# Nanobody swaps against an antirestriction protein

The target is an antirestriction protein from Burkholderiaceae, possibly a single domain of it: MEANENKVLSELVVEELRAKFLPLHFGTRYIQGESFLFDWASRLSSEYNGGYWHFFNLSNGGFYAAPEMKGPVEVVYPLNHYEGKMGAEAFGIVVTLYALCHMAEIYGDDRYIARYHALRAFAVQHPEQAEIFRAIY

The starting nanobody, numbered sequentially like the target: QVQLVESGGGLVQPGGSLRLSCAASRSISNFYRVGWYRQAPGKERESVASHIINFPPIYADSVKGRFTISRDNAKNTVYLQMNSLKPEDTAVYYCTTLDSDTMELSWGQGTQVTVSS

All structures and binding outcomes here come from computed predictions, not measurements.

## Round 1: Y32R and M103I

With Y32R in CDR1 and M103I in CDR3, the modelled interface deteriorates. The binder's Tyr32 originally packs against target Leu24, His25 and Gly61 and hydrogen-bonds to the Leu58 backbone, while its Met103 touches target Gly61 and Ala114. The variant cannot be placed reliably, so either swap could be responsible.

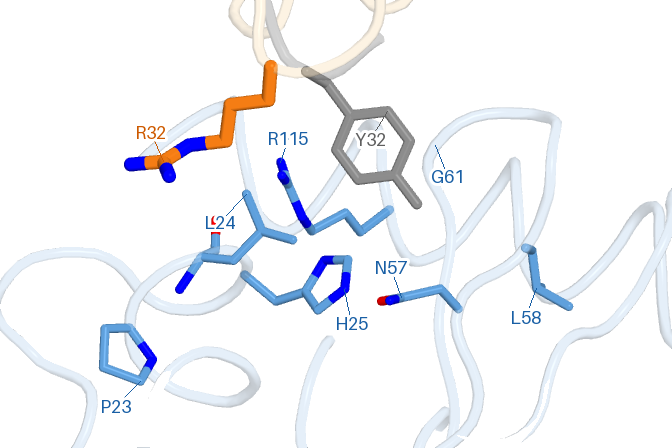
Y32R overlaid on the earlier pose near target Leu24, His25 and Gly61, with the old side chain gray, the new one orange and target residues blue. Dashes in these pictures mark polar contacts in a single prediction; the text counts only contacts that most of the models share.

## Round 2: P56Y and L105I

Predicted affinity rises sharply with P56Y in CDR2 and L105I in CDR3. Pro56 touches only target Leu17, whereas in the shifted pose Tyr56 also reaches Val14 and Glu16, hydrogen-bonding to the latter. Neither residue at binder position 105 makes steady contact. The tyrosine's reach may help, but the swaps are not separated. Both enter the baseline.

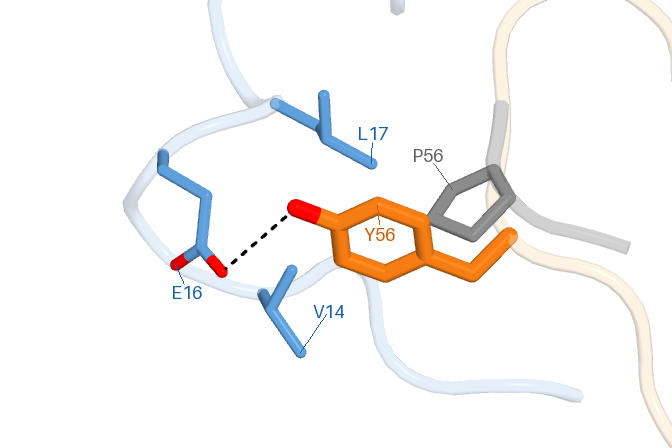
P56Y beside target Val14, Glu16 and Leu17.

## Round 3: F55E and Y56L

The CDR2 swaps F55E and Y56L are predicted to destabilize the complex greatly. Baseline Phe55 lies against target Val13, Leu17, Lys20, Phe21, Leu24 and Asn57, a largely hydrophobic patch that probably suits a carboxylate poorly. Leucine also lacks Tyr56's hydroxyl. No dependable pose emerges.

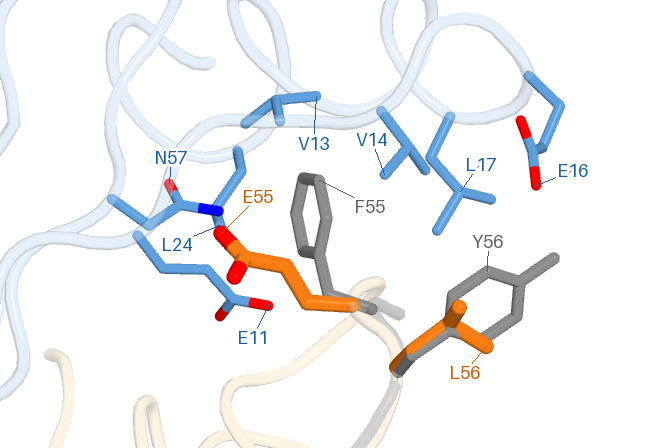
F55E and Y56L overlaid on the earlier pose near target Val13, Glu16, Leu17 and Leu24.

## Round 4: R33T and F55I

Combining R33T in CDR1 with F55I makes the modelled interface deteriorate severely. Arg33 only grazes target Ser59 in the baseline, while Phe55 packs broadly. Branched isoleucine may be unable to cover the same surface as a flat ring, though the variant's placement is too uncertain to tell.

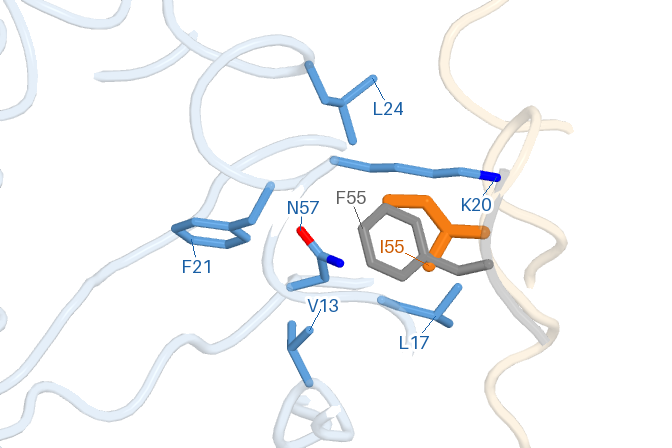
F55I among target Val13, Leu17, Phe21 and Leu24.

## Round 5: R33L

On its own, R33L raises predicted affinity. Where arginine brushes target Ser59, leucine packs against the neighboring loop residue Asn60, and the pose shifts. Binder Tyr32 trades its backbone hydrogen-bond partner from target Leu58 to Gly61 and meets Arg115. Binder Ser50 gains a hydrogen bond to the Ser59 backbone.

The binder's Leu98 and Met103 lose contact with target Asn60 and Gly61, respectively. On balance, the shorter, uncharged side chain seems to seat the nanobody better against this loop. Leu33 joins the baseline.

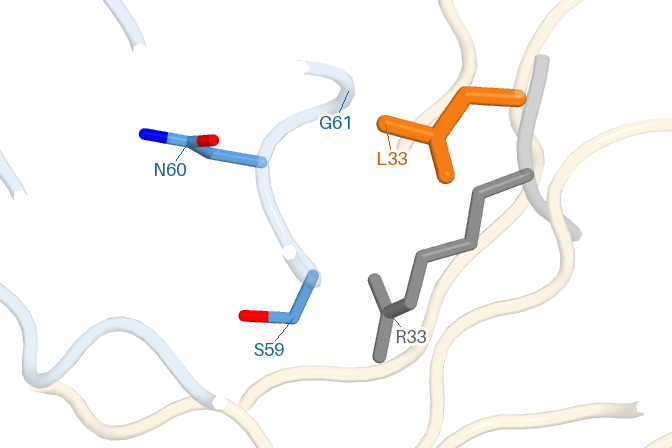
R33L next to target Ser59, Asn60 and Gly61.

## Round 6: I52H and Y56I

After I52H and Y56I in CDR2, predicted affinity falls steeply. His52 retains isoleucine's contacts with target Asn57 and Gly61 and adds a hydrogen bond to the Leu58 backbone. Ile56 loses Glu16 and scarcely reaches Val14 and Leu17. Poorer packing there, or the cost of burying a polar histidine, may outweigh the new bond.

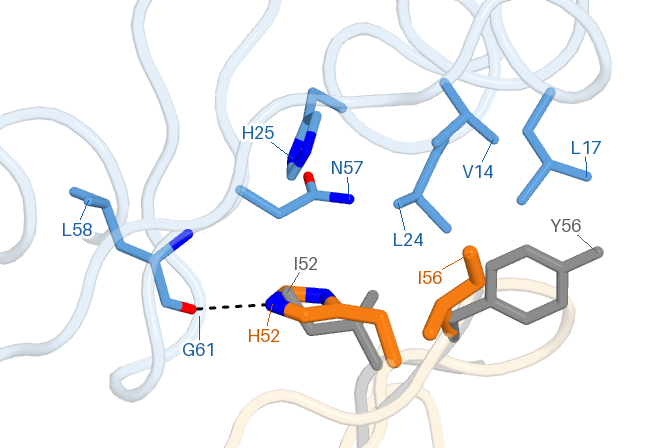
I52H and Y56I with target Val14, Leu17, Asn57 and Leu58.

## Round 7: I53P and I58K

The modelled interface deteriorates badly under I53P and I58K, both in CDR2. Binder Ile53 hardly touches target Leu24, but Ile58 packs against Leu9, Glu11, Asn57 and Leu58, mostly strand residues. Lysine could disturb that packing and proline could distort the loop, but there is no trustworthy pose to check.

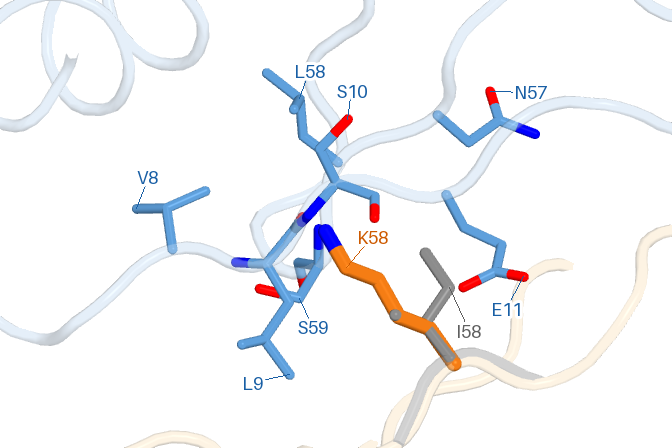
I58K overlaid on the earlier pose near target Leu9, Glu11, Asn57 and Leu58.

## Round 8: S50M and Y56F

Together, S50M and Y56F in CDR2 bring a large fall in predicted affinity. Met50 packs against target Leu9 and Ser59 but gives up serine's backbone hydrogen bond. Phe56 keeps Val14 and Leu17 but loses Glu16. The pose shifts, with binder Tyr32 returning to the target's Leu58 backbone and binder Ile58 leaving Leu9. Methionine's bulk may be displacing the nanobody, although both swaps also remove a hydroxyl.

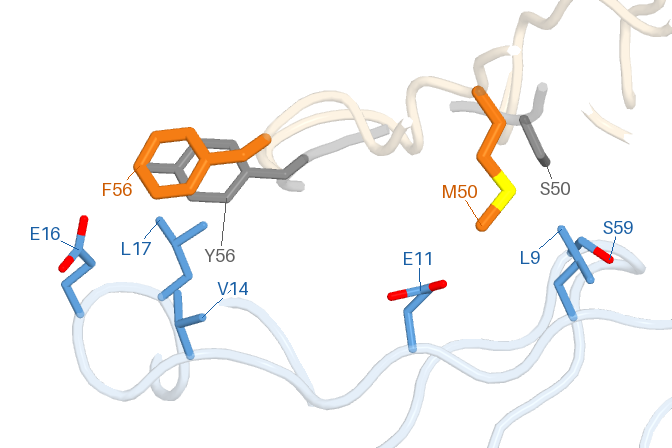
S50M and Y56F with target Leu9, Val14, Glu16, Leu17 and Ser59.

## Round 9: Y56M and I58Y

Y56M paired with I58Y is predicted to destabilize the complex substantially. Methionine cannot reproduce tyrosine's bond to target Glu16, and a ring at binder position 58 may crowd Leu9 and Glu11. Without a credible pose, both explanations remain tentative.

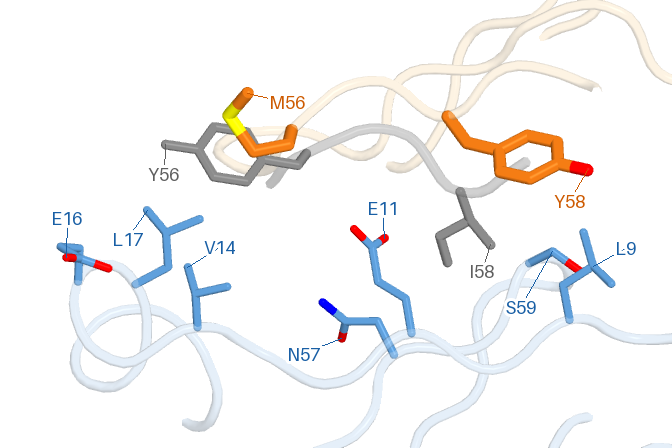
Y56M and I58Y near target Leu9, Glu11, Glu16 and Leu17.

## Round 10: F55S and M103T

Predicted affinity falls with F55S and M103T. Ser55 only skims target Leu17 and Asn57, abandoning most of the phenylalanine's patch. Thr103 retains target Ala114 but loses methionine's contact with Arg111. Binder Ile52 picks up Leu24, apparently too little to offset two smaller side chains.

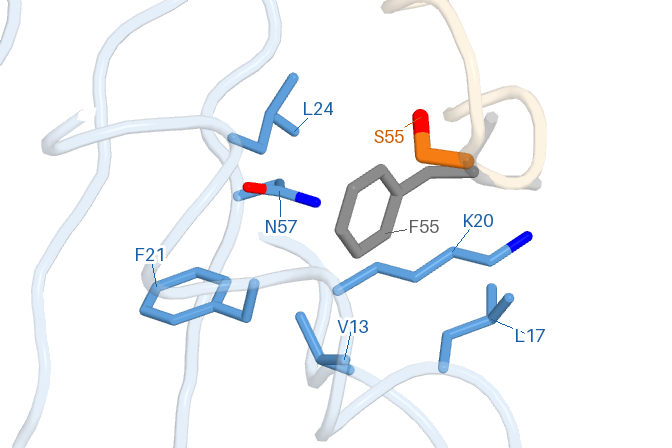
F55S facing target Val13, Leu17, Phe21 and Leu24.

## Round 11: I53G and Y56P

With I53G and Y56P, the modelled interface deteriorates markedly. The baseline's slight contact from Ile53 to target Leu24 is at stake, along with Tyr56's contacts to Val14, Glu16 and Leu17. The variant finds no reliable placement. Glycine might loosen CDR2, but this pair cannot establish the cause.

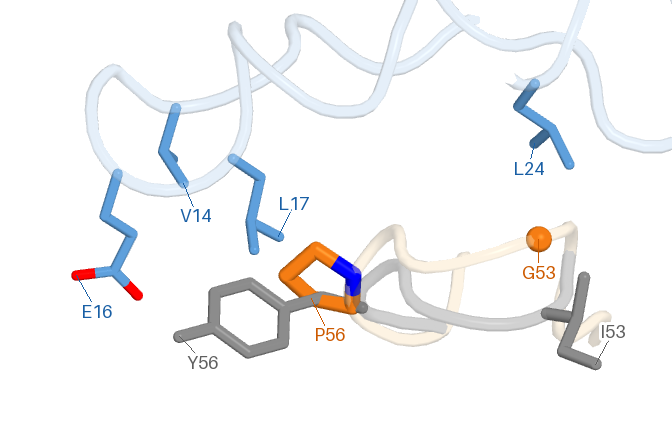
I53G and Y56P overlaid on the earlier pose near target Val14, Glu16, Leu17 and Leu24.

## Round 12: L33S and S50E

Introducing L33S and S50E sends predicted affinity far down. Serine offers less surface than leucine to target Asn60, and glutamate puts bulk and charge where binder Ser50 bonds to the Ser59 backbone. Either could unsettle the fit, and the resulting pose is uncertain.

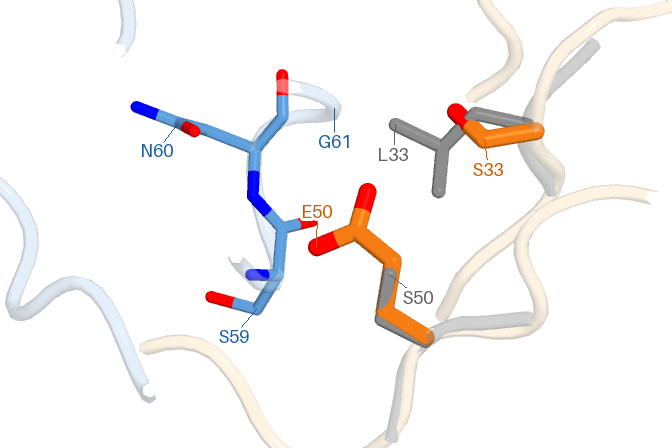
L33S and S50E overlaid on the earlier pose beside target Ser59, Asn60 and Gly61.

## Round 13: F55S and I58K

F55S with I58K is predicted to destabilize the complex. The nanobody adopts a different pose, in which Ser55 hydrogen-bonds to target Glu11 and Lys58 forms a salt bridge with it. These polar links seem a poor exchange for the broad packing of Phe55 and Ile58.

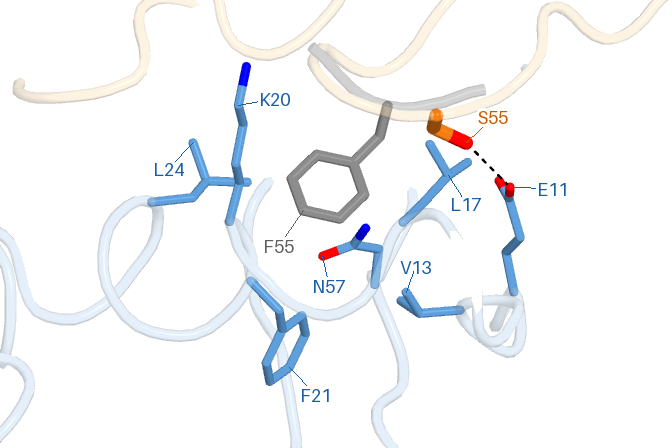
F55S with target Glu11, Leu17, Phe21 and Leu24.

## Round 14: N54V and F55S

The modelled interface deteriorates when N54V accompanies F55S in CDR2. Asn54 just brushes target Leu17 and Lys20, whereas Val54 packs against Leu24, as does binder Ile52. Framework Arg45 gains a hydrogen bond to target Asn6. Yet Ser55 only grazes Leu24 and Asn57, suggesting that neighbors cannot replace the missing ring.

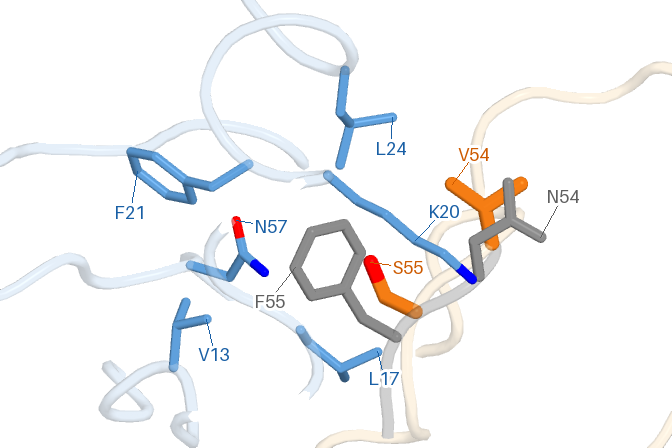
N54V and F55S near target Leu17, Lys20, Phe21 and Leu24.

## Round 15: I105Y

I105Y leaves predicted affinity essentially unchanged. Isoleucine has no persistent target contact, while tyrosine hydrogen-bonds to the target's Asn60 backbone. The new bond may merely replace one with water. The baseline keeps Ile105.

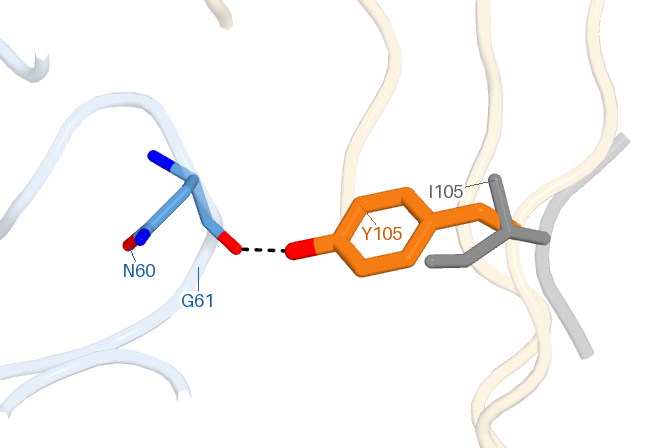
I105Y beside target Asn60 and Gly61.

## Round 16: L33Q and S50Y

A large drop in predicted affinity follows L33Q and S50Y. Gln33 trades packing on target Asn60 for a hydrogen bond to the Ser59 backbone. Tyr50 contacts target Leu9, Leu58 and Ser59 and bonds to the Asn57 backbone. Meanwhile, binder Ile58 loses Leu9 and Asn57, and Tyr32 loses Arg115. As with methionine, a large residue at position 50 appears to compete with Ile58.

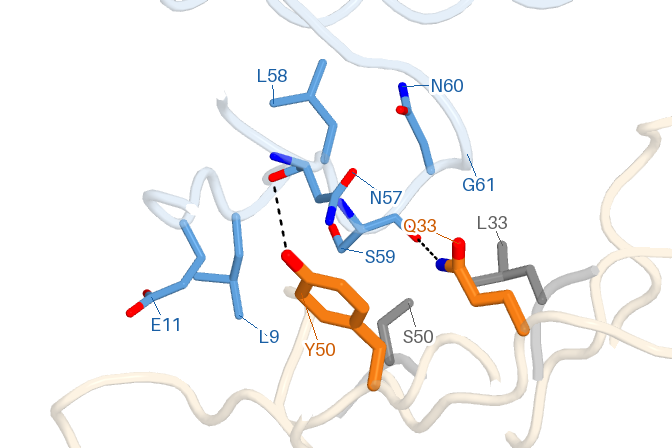
L33Q and S50Y near target Leu9, Asn57, Ser59 and Asn60.

## Round 17: Y56P and I105Y

The modelled interface improves with Y56P and I105Y. Pro56 keeps only target Leu17, giving up Val14 and Glu16. Tyr105 now packs against target Ala3, and binder Tyr32 stops packing on Arg115, though it hydrogen-bonds to that residue in the final model.

Since I105Y alone is neutral, restoring proline helps in this background, perhaps by stiffening CDR2. The contacts themselves do not explain the gain. Both swaps enter the baseline.

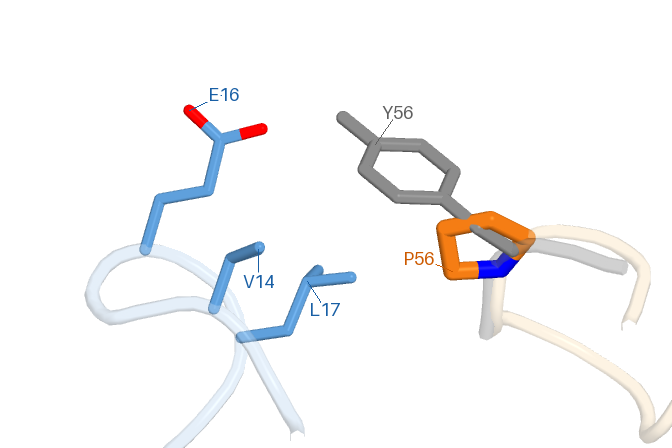
Y56P beside target Val14, Glu16 and Leu17.

## The resulting design

The round 17 baseline is the best overall, with a confidently modelled interface and much higher predicted affinity than the start. Its net changes are R33L and L105Y.

Final sequence: QVQLVESGGGLVQPGGSLRLSCAASRSISNFYLVGWYRQAPGKERESVASHIINFPPIYADSVKGRFTISRDNAKNTVYLQMNSLKPEDTAVYYCTTLDSDTMEYSWGQGTQVTVSS

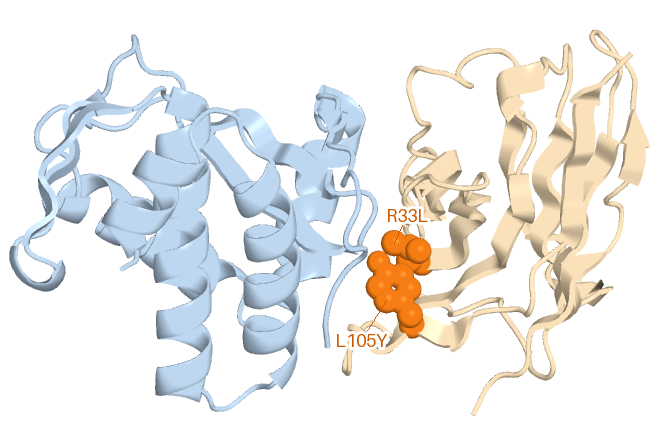
The whole final complex, with the target pale blue, the binder pale orange and side chains that differ from the start as orange spheres.

## What this target favors

The predictions favor an aromatic ring at binder position 55, covering target Val13 and the helical Leu17, Lys20, Phe21 and Leu24. Every variant lacking Phe55 fares worse, although each carries a second swap. Nearby, they favor nonpolar Ile52 against target Asn57 and Ile58 against Leu9, Glu11, Asn57 and Leu58.

At the target's Ser59–Asn60 loop, they favor a small hydrogen-bonding Ser50 and an uncharged Leu33, the only swap to help on its own. Binder Tyr32, Ser100 and Met103 complete the interface around target Leu24, Gly61, Ala114 and Arg115. Position 56 depends on context: tyrosine features in one large gain, but proline is preferred alongside Leu33 and Tyr105.

The patterns to avoid, inferred mostly from paired swaps, are bulk at binder position 50, loss of the ring at 55, charge at 58, and glycine or proline at 53. An added hydrogen bond or salt bridge is unlikely to raise predicted affinity if it costs established packing.